Client: My target is an acyl-CoA-binding protein from Comamonadaceae: MSDLNTAFEAAKEAALNMSERPDNQTLLKLYGLYKQGAHGDNNEPKPGFTDFVASAKWNAWNQCKGMAQDDAKQQYIDMIQELL

My starting antibody Fv is: VH: QVKLVESGGGVVQPGRSLRLSCEASGFTFSKSFIHWVRQAPGKGLEWVAVILTKSGNTYYADSVKGRFTISRDNSKNTVFMQMDSLRAEDTAVYYCHRLTHEGKKLVSYWGQGTLVTVSS VL: DIQMTQSPSTLSASVGDRVTITCRASQSVKKWLAWYQQKAGKAPKLLIYKASSLQSGVPSRFSGSGSETDFTLTISSLQPDDVATYYCQQYNIVLVTFGQGTKVEIK

Folding the sequences together gives this model.
């Protein structure tokens, strides 16, 4: 749907303009939803456990596994709108 | 106090171009999304375009895609709209509109509007 | 493209009447719905945001309700100062849309 994809791209751009930085757990949830919406299920190998940032990102995306891309796009959009 | 002032409207023939300006003051312009909204005489409000802040990304109503270009100059606190290939149906008062959150409240600001008339 | 349809297009009522205006979205806009008042020759003024939150300085006779696709603006007791055209606006992210407007008149 072109409106959903346009809103998803607009939400990604709006995220760059937030006046307050969300907490890290919120940022990880947004990251996971974005990756799921844009790419689908996480099929990347798990990073080494000492790379905390990469592991957190990988886990956030992996927690979205099985969610349809369009559902992830809509959840990402909704969450950005709450944060603006 | 927040102020938006549109200019650049006028009477032009179909197929010609106009450039609108919206000068802003009283807020952090570089962090604000700015919209253009138009209203044909005796008609309702129609959203036209928006420009984002850091990315500079732009989005347009289908009715104006490919003909209108919104841009901004943060050093001048000004948003522009270049309107090419104008048609009679583009005749309207054009408003600069700021829709933003201040805390948890939505805040909506409008300029006074500038009239564009596209007529033979 | 989210379409916003207002009803009625024109409404005539007496001072003191309860006035109800509806707005329907072609798909869910959650609670991201605003109501505006526009008097002749003037720019629109925000009345309600988030479907039901009253803007500062707006008389308490104005209220909003609804979510998802069906929204209502209510004026509990119409006053002469309320003669205007009213618009709903969805603002679910940067792609905004307005309803076509409802003109409110005094009989």
């Amino acid at each position: 749907m072109s409106d959903l994809n346009t809103a998803f791209e607009a939400a990604k751009e709006a995220a760059l303009n937030m006046s307050e930085r969300p907490d890290n757990q919120t940022l990880l949830k947004l990251y996971g939803l974005y990756k799921q919406g844009a790419h689908g299920d996480n099929n990347e190998p798990k990073p080494g456990f000492t790379d905390f940032v990469a592991s957190a990102k990988w886990n956030a995306w992996n927690q979205c596994k099985g969610m349809a891309q369009d559902d992830a796009k809509q959840q990402y959009i909704d969450m950005i709108q709450e944060l603006l | 106090q927040v102020k938006l002032v549109e200019s650049g409207g006028g009477v032009v023939q179909p197929g010609r171009s106009l450039r609108l300006s919206c000068e802003a003051s009283g807020f952090t312009f570089s962090k604000s999304f700015i919209h253009w909204v138009r209203q044909a005489p005796g008609k309702g409000l129609e959203w036209v375009a928006v420009i984002l802040t850091k990315s500079g990304n732009t989005y347009y109503a289908d009715s104006v895609k490919g003909r209108f270009t919104i841009s901004r100059d943060n050093s001048k606190n000004t948003v522009f709209m270049q309107m090419d290939s104008l048609r009679a149906e583009d005749t309207a008062v054009y408003y600069c509109h700021r829709l933003t959150h201040e805390g948890k409240k939505l805040v909506s600001y409008w300029g006074q509007g500038t009239l564009v008339t596209v007529s033979s | 493209d989210i379409q916003m349809t207002q009803s009625p297009s024109t409404l005539s009522a007496s001072v003191g009447d309860r006035v109800t205006i509806t707005c329907r979205a072609s798909q869910s806009v959650k609670k991201w719905l605003a109501w505006y008042q526009q008097k002749a020759g003037k720019a629109p003024k925000l009345l309600i945001y988030k479907a039901s939150s009253l803007q500062s300085g707006v008389p308490s006779r104005f209220s909003g309700s609804g979510s998802e696709t069906d929204f209502t603006l209510t004026i509990s007791s119409l006053q002469p100062d309320d003669v205007a055209t009213y618009y709903c606006q969805q603002y679910n992210i940067v792609l905004v849309t307005f309803g076509q407007g409802t003109k409110v008149e005094i009989k």

Where do they meet?

Consultant: On a mostly helical, acidic surface spanning target Met1 to Ser19 and Ile77 to Leu84. The heavy chain (HC) meets Glu13 and Asn17, while the light chain (LC) covers Ala10, Ala11 and Gln81 and pairs lysines with Asp78 and Glu82. Numbering is sequential along each chain, and residues without HC or LC are the target's. All structures and outcomes here are computed, with no experiment behind them.

Client: Which direction does binding move with HC p.Leu52Tyr and HC p.Thr53Val?

Consultant: Downward, by prediction. HC Leu52 originally rests against Glu13, and HC Thr53 hydrogen-bonds to Asn17. The variant has no reliable pose, so added bulk and the lost hydroxyl are only possible causes.

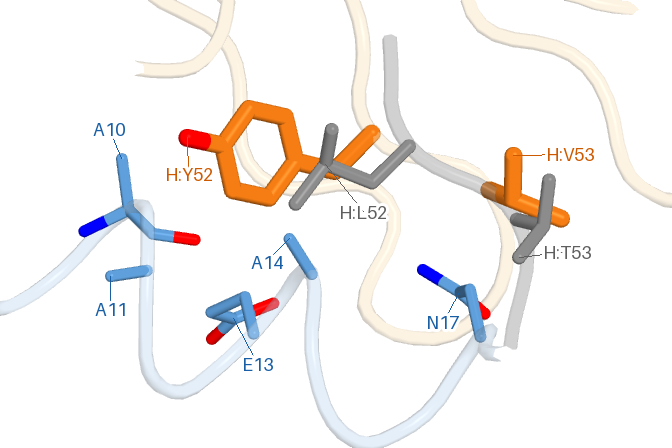
HC p.Leu52Tyr and HC p.Thr53Val near Glu13 and Asn17, with old side chains gray, new ones orange and target residues blue. Only one of the repeated predictions is pictured each time, with dashes for its possible hydrogen bonds; the description keeps to bonds found in a majority of the models.

Client: I need to at least match the parent sequence, the best so far. Do HC p.Asn57Leu, HC p.Gly103Arg and LC p.Asn92Ser clear that bar?

Consultant: Yes, they are predicted to surpass it. Both HC positions gain partners: HC Leu57 lies against Glu9, while HC Arg103 forms a backbone hydrogen bond with Ser19 and a salt bridge with Glu20. LC 92 stays peripheral. Charge pairing plausibly helps, but no swap is isolated. All three carry forward.

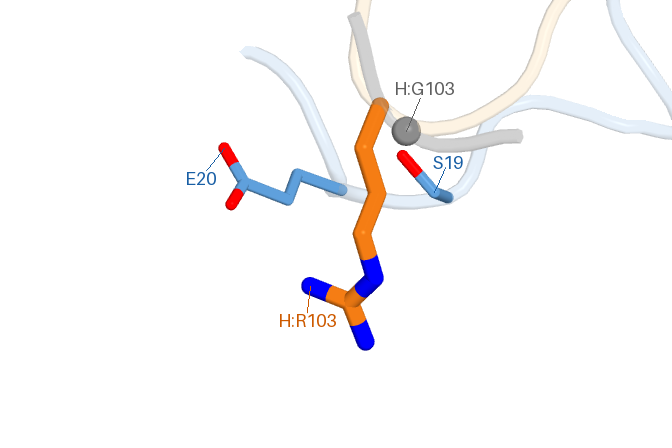
HC p.Gly103Arg beside Ser19 and Glu20, with the old binder overlaid on the new pose.

Client: Does binding get worse or better with HC p.Ser55Arg, LC p.Tyr91Arg and LC p.Ile93Tyr?

Consultant: Far worse, the prediction says. In the parent sequence, HC Ser55 hydrogen-bonds to Glu13, LC Tyr91 grazes Gln81, and LC Ile93 nestles among Ala10, Ala11, Ile80 and Leu84. Crowding is possible, but no trustworthy pose emerges to show it.

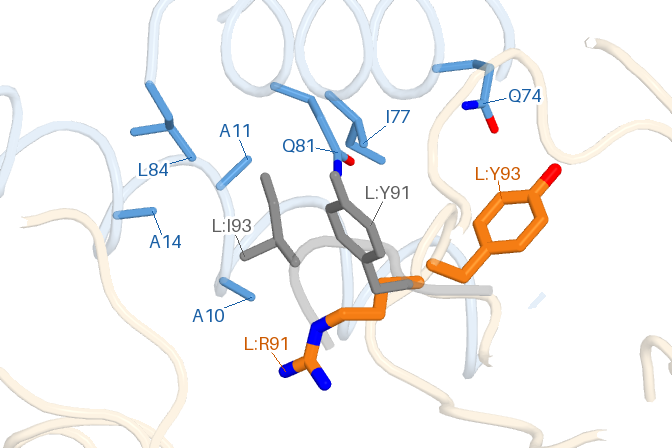
LC p.Ile93Tyr and LC p.Tyr91Arg overlaid on the earlier pose near Ala10, Ala11 and Gln81.

Client: Is HC p.Leu52Arg with HC p.Thr53Ser a downgrade?

Consultant: Yes, a predicted downgrade. HC Arg52 keeps leucine's packing on Ala10 and Glu13, adding a Glu13 salt bridge and a bond to Glu9's backbone. HC Ser53 retains threonine's bonds to Glu13. However, HC Leu57 loses Glu9, so accommodating arginine may cost more than its charge earns.

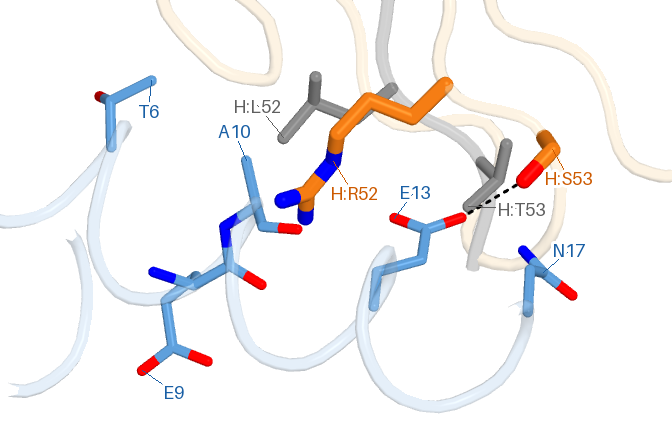
HC p.Leu52Arg and HC p.Thr53Ser near Glu9, Ala10 and Glu13.

Client: Are HC p.Tyr59Ser, HC p.Lys104Asn and LC p.Ser92Ala together an improvement or a regression?

Consultant: Neither; they are modelled on par. HC Ser59 brushes Thr6 where tyrosine has no steady partner, and LC 92 still grazes Gln81. HC Asn104 loses lysine's packing on Leu84 but keeps the bond between their backbones, which needs no particular side chain. Ties leave the parent sequence unchanged.

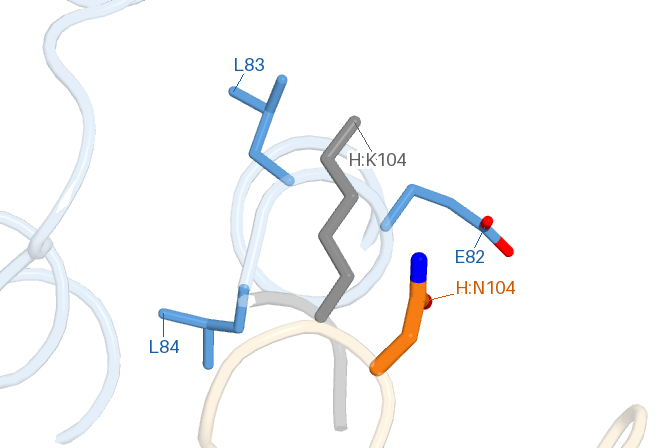
HC p.Lys104Asn beside Glu82, Leu83 and Leu84.

Client: Which way does binding move with HC p.Lys54Asn?

Consultant: Upward, by prediction, and the swap is kept. Either residue makes a backbone hydrogen bond with Glu13, but HC Thr53 now regains Asn17 and LC Ile93 adds a backbone bond with Gln81, though HC Lys31 and HC Leu57 loosen. The loop may settle better without the long, positive side chain.

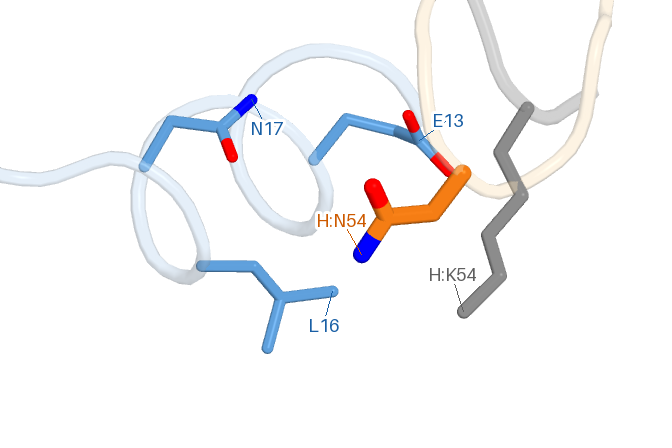
HC p.Lys54Asn near Glu13, Leu16 and Asn17.

Client: Do HC p.Lys31His, HC p.Ser55Tyr and LC p.Ile93Tyr at least match the new parent sequence?

Consultant: No, the variant is predicted to fall short, and it docks differently. HC 31 moves from Asn17 to Gln25, HC 55 from Glu13 to Asn59 and Gln63, and LC 93 from the Ala10 patch to Arg21, Leu27, Val53 and Lys57. The tyrosines may fit the original site poorly.

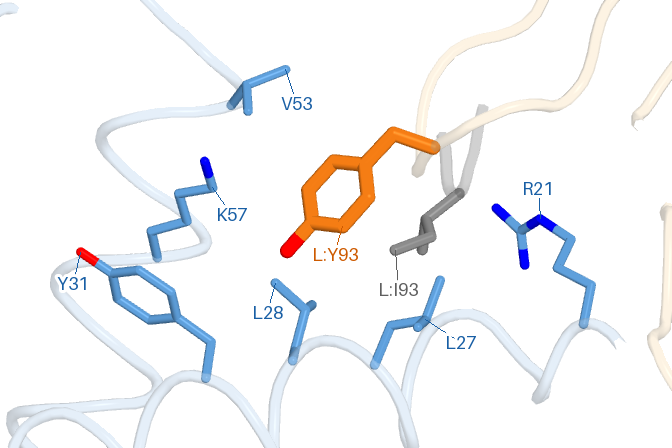
LC p.Ile93Tyr near Arg21, Leu27, Val53 and Lys57, with the old binder overlaid on the new pose.

Client: Is binding worse or better with HC p.Gly56Ser?

Consultant: Most likely neither, as modelled. Neither residue holds the target. HC Tyr59 gains a hydrogen bond to Glu9 while HC Thr53 loses bonds to Glu13 and Asn17, perhaps an even trade.

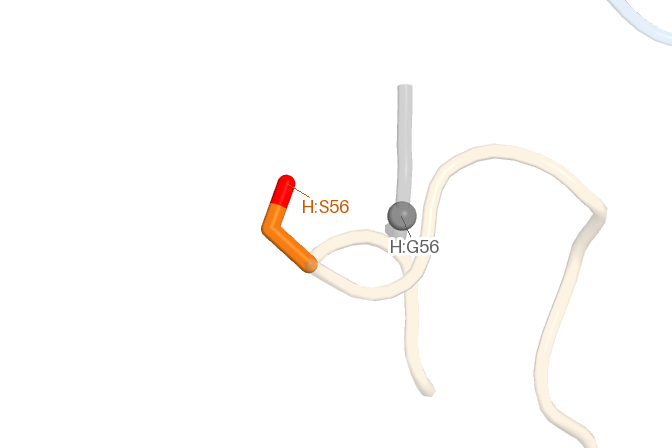
HC p.Gly56Ser, with no target residue close enough to draw.

Client: Should HC p.Leu57Tyr count as a downgrade?

Consultant: No, a predicted lateral move. The ring leans on Glu9, which leucine only skims, but the added contact brings no evident benefit.

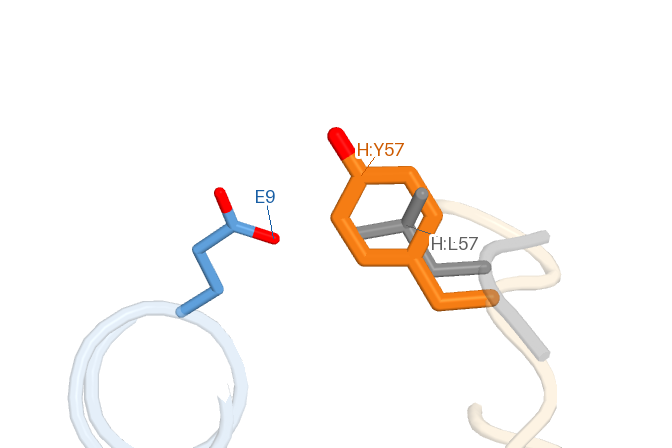
HC p.Leu57Tyr beside Glu9.

Client: Is combining HC p.Asn54Val, HC p.Lys104Phe and LC p.Trp32Thr an improvement or a regression?

Consultant: A large predicted regression, with no dependable pose. In the parent sequence, HC Asn54 bonds to Glu13, HC Lys104 to the backbones of Glu82 and Leu84, and LC Trp32 covers Gln81 and Glu82. Losing that broad ring may matter, but the swaps cannot be separated.

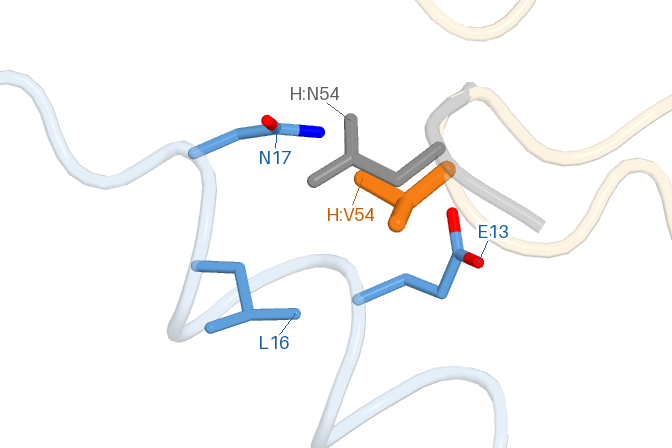
HC p.Asn54Val near Glu13, Leu16 and Asn17.

Client: Where does binding go with HC p.Asn54Asp and LC p.Ser92Val?

Consultant: Nowhere; the prediction stays flat. HC Asp54 gives up the backbone bond with Glu13, and LC Val92 brushes Ile77 as well as Gln81. That bond appears dispensable.

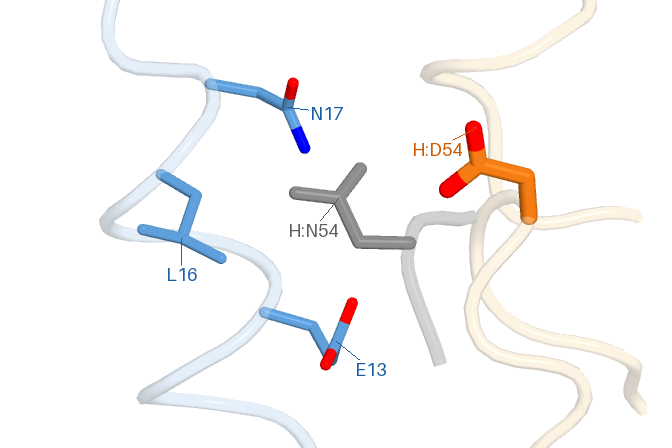
HC p.Asn54Asp near Glu13, Leu16 and Asn17.

Client: Does HC p.Asn54Ala with HC p.Ser55Tyr meet the parent sequence's standard?

Consultant: No, its computed binding falls short. Both positions keep backbone bonds with Glu13 and pack against it, with tyrosine also reaching Leu16. But serine's side-chain bond to Glu13 disappears, and HC Thr53 loses bonds too. Packing seems a poor substitute for a small hydroxyl beside this carboxylate.

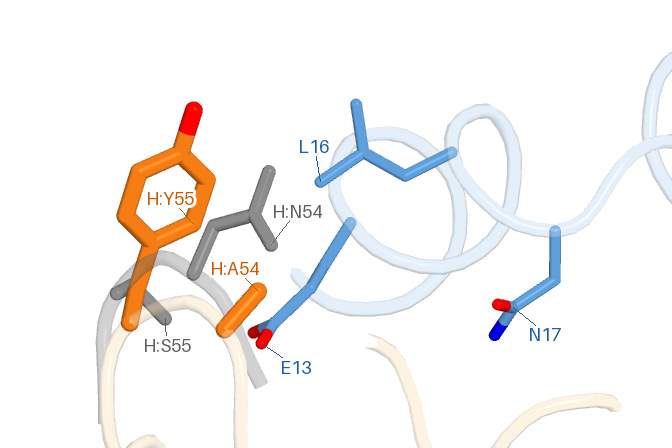
HC p.Asn54Ala and HC p.Ser55Tyr near Glu13, Leu16 and Asn17.

Client: Does HC p.Leu57Arg make binding worse or better?

Consultant: Most likely neither, by prediction. A glancing contact with Glu9 becomes packing and a salt bridge. The cost of stripping water from both charges may cancel the gain.

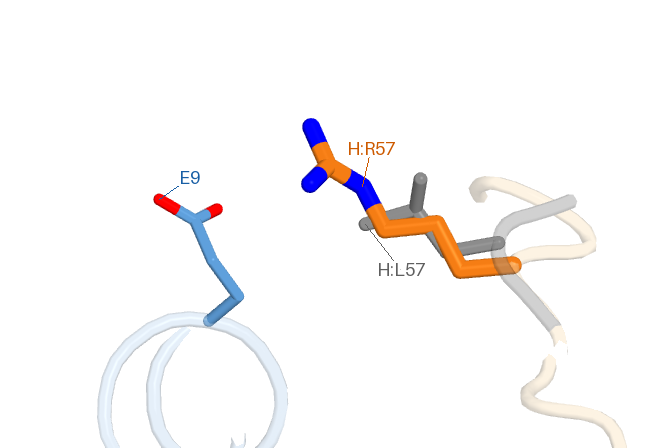
HC p.Leu57Arg beside Glu9.

Client: Is LC p.Ser92Thr a downgrade?

Consultant: No, essentially a lateral move in the model. Both residues only skim Gln81, so the extra methyl has little to engage, although LC Ile93 slips off Ile80.

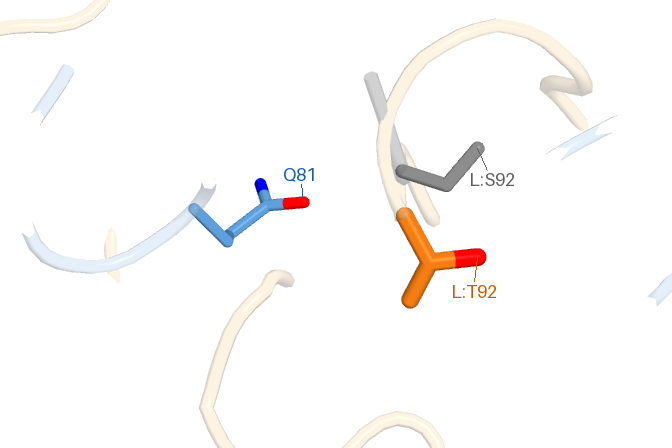
LC p.Ser92Thr beside Gln81.

Client: Is LC p.Trp32Arg an improvement or a regression?

Consultant: A predicted regression. Arginine still lies against Gln81 but exchanges packing on Glu82 for a salt bridge, while HC Lys104 loses its bond to that residue's backbone. This spot seems to prefer a flat aromatic surface to a complementary charge.

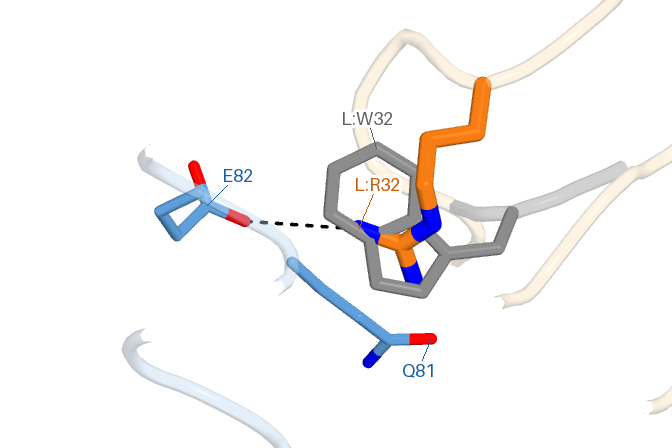
LC p.Trp32Arg beside Gln81 and Glu82.

Client: Which direction does binding take with HC p.Leu52Gly?

Consultant: It is expected to stay flat. Leucine's packing on Ala10 and Glu13 dwindles to a faint touch on Glu13, but HC Phe33 and HC Leu57 now reach Ala10, possibly compensating.

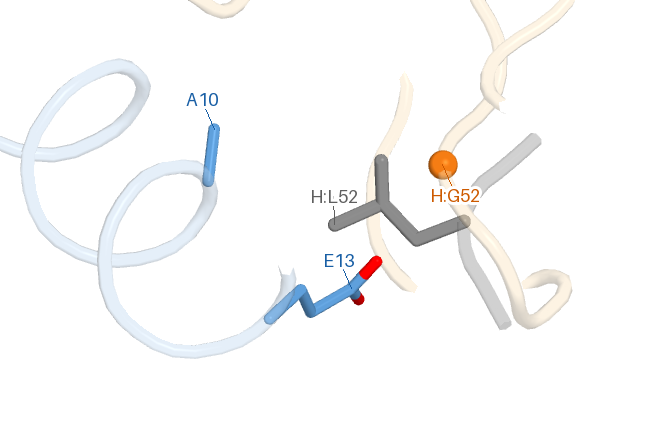
HC p.Leu52Gly near Ala10 and Glu13.

Client: Is HC p.Tyr59Met with LC p.Val96Gln at least as good as the parent sequence?

Consultant: Yes, it is predicted to surpass it, and both swaps are kept. Flexible HC Met59 reaches Asp3 as well as tyrosine's partner Thr6. HC Leu57 gains Met1, and LC Asp1 no longer sits near the like-charged Asp3. LC 96 has no steady contact before or after, but could contribute indirectly.

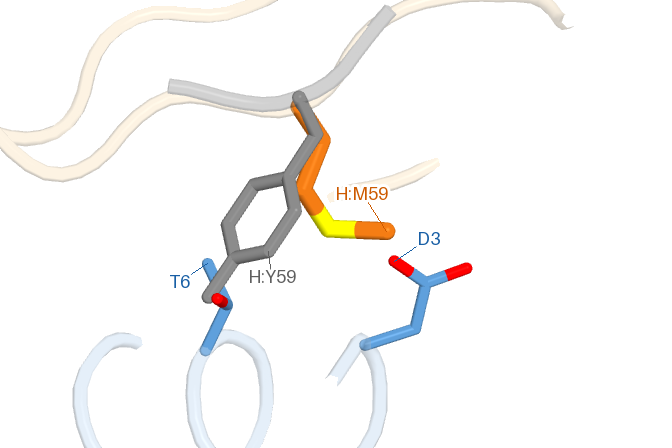
HC p.Tyr59Met near Asp3 and Thr6, with the old binder overlaid on the new pose.

Client: Which design is best overall?

Consultant: That variant, with predicted binding far better than the start. It carries HC p.Lys54Asn, p.Asn57Leu, p.Tyr59Met and p.Gly103Arg, plus LC p.Asn92Ser and p.Val96Gln: VH: QVKLVESGGGVVQPGRSLRLSCEASGFTFSKSFIHWVRQAPGKGLEWVAVILTNSGLTMYADSVKGRFTISRDNSKNTVFMQMDSLRAEDTAVYYCHRLTHERKKLVSYWGQGTLVTVSS VL: DIQMTQSPSTLSASVGDRVTITCRASQSVKKWLAWYQQKAGKAPKLLIYKASSLQSGVPSRFSGSGSETDFTLTISSLQPDDVATYYCQQYSIVLQTFGQGTKVEIK

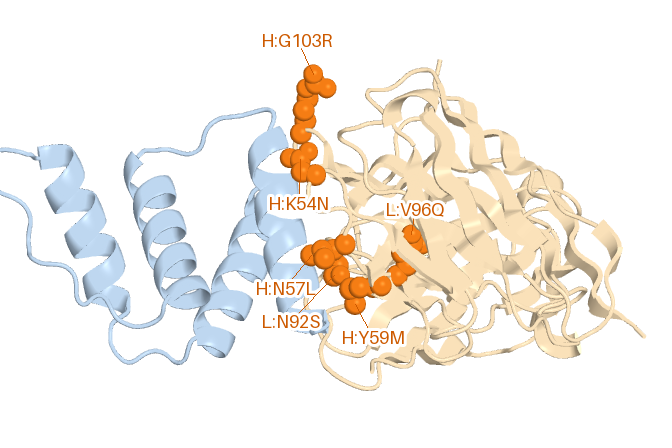
The whole complex, with the target pale blue, the binder pale orange and side chains changed from the start as orange spheres.

Client: What does this target want from a binder?

Consultant: The predictions favor small hydroxyl side chains at HC 53 and HC 55 around Glu13, tryptophan at LC 32 over Gln81 and Glu82, and an aliphatic LC Ile93 against Ala10, Ala11, Ile80 and Leu84. LC Lys30 and LC Lys31 pair with Asp78 and Glu82, though neither is varied, and HC 104 holds Leu84 through its backbone.

They also favor a short polar residue over lysine at HC 54 and, within combined swaps, HC Leu57, HC Met59 and HC Arg103. HC 57 and LC 92 tolerate variety. Larger residues at HC 52, HC 55 and LC 93 look best avoided, though that evidence also comes from combinations. Acidic as this surface is, an extra salt bridge does not reliably improve predicted binding, especially when it displaces packing.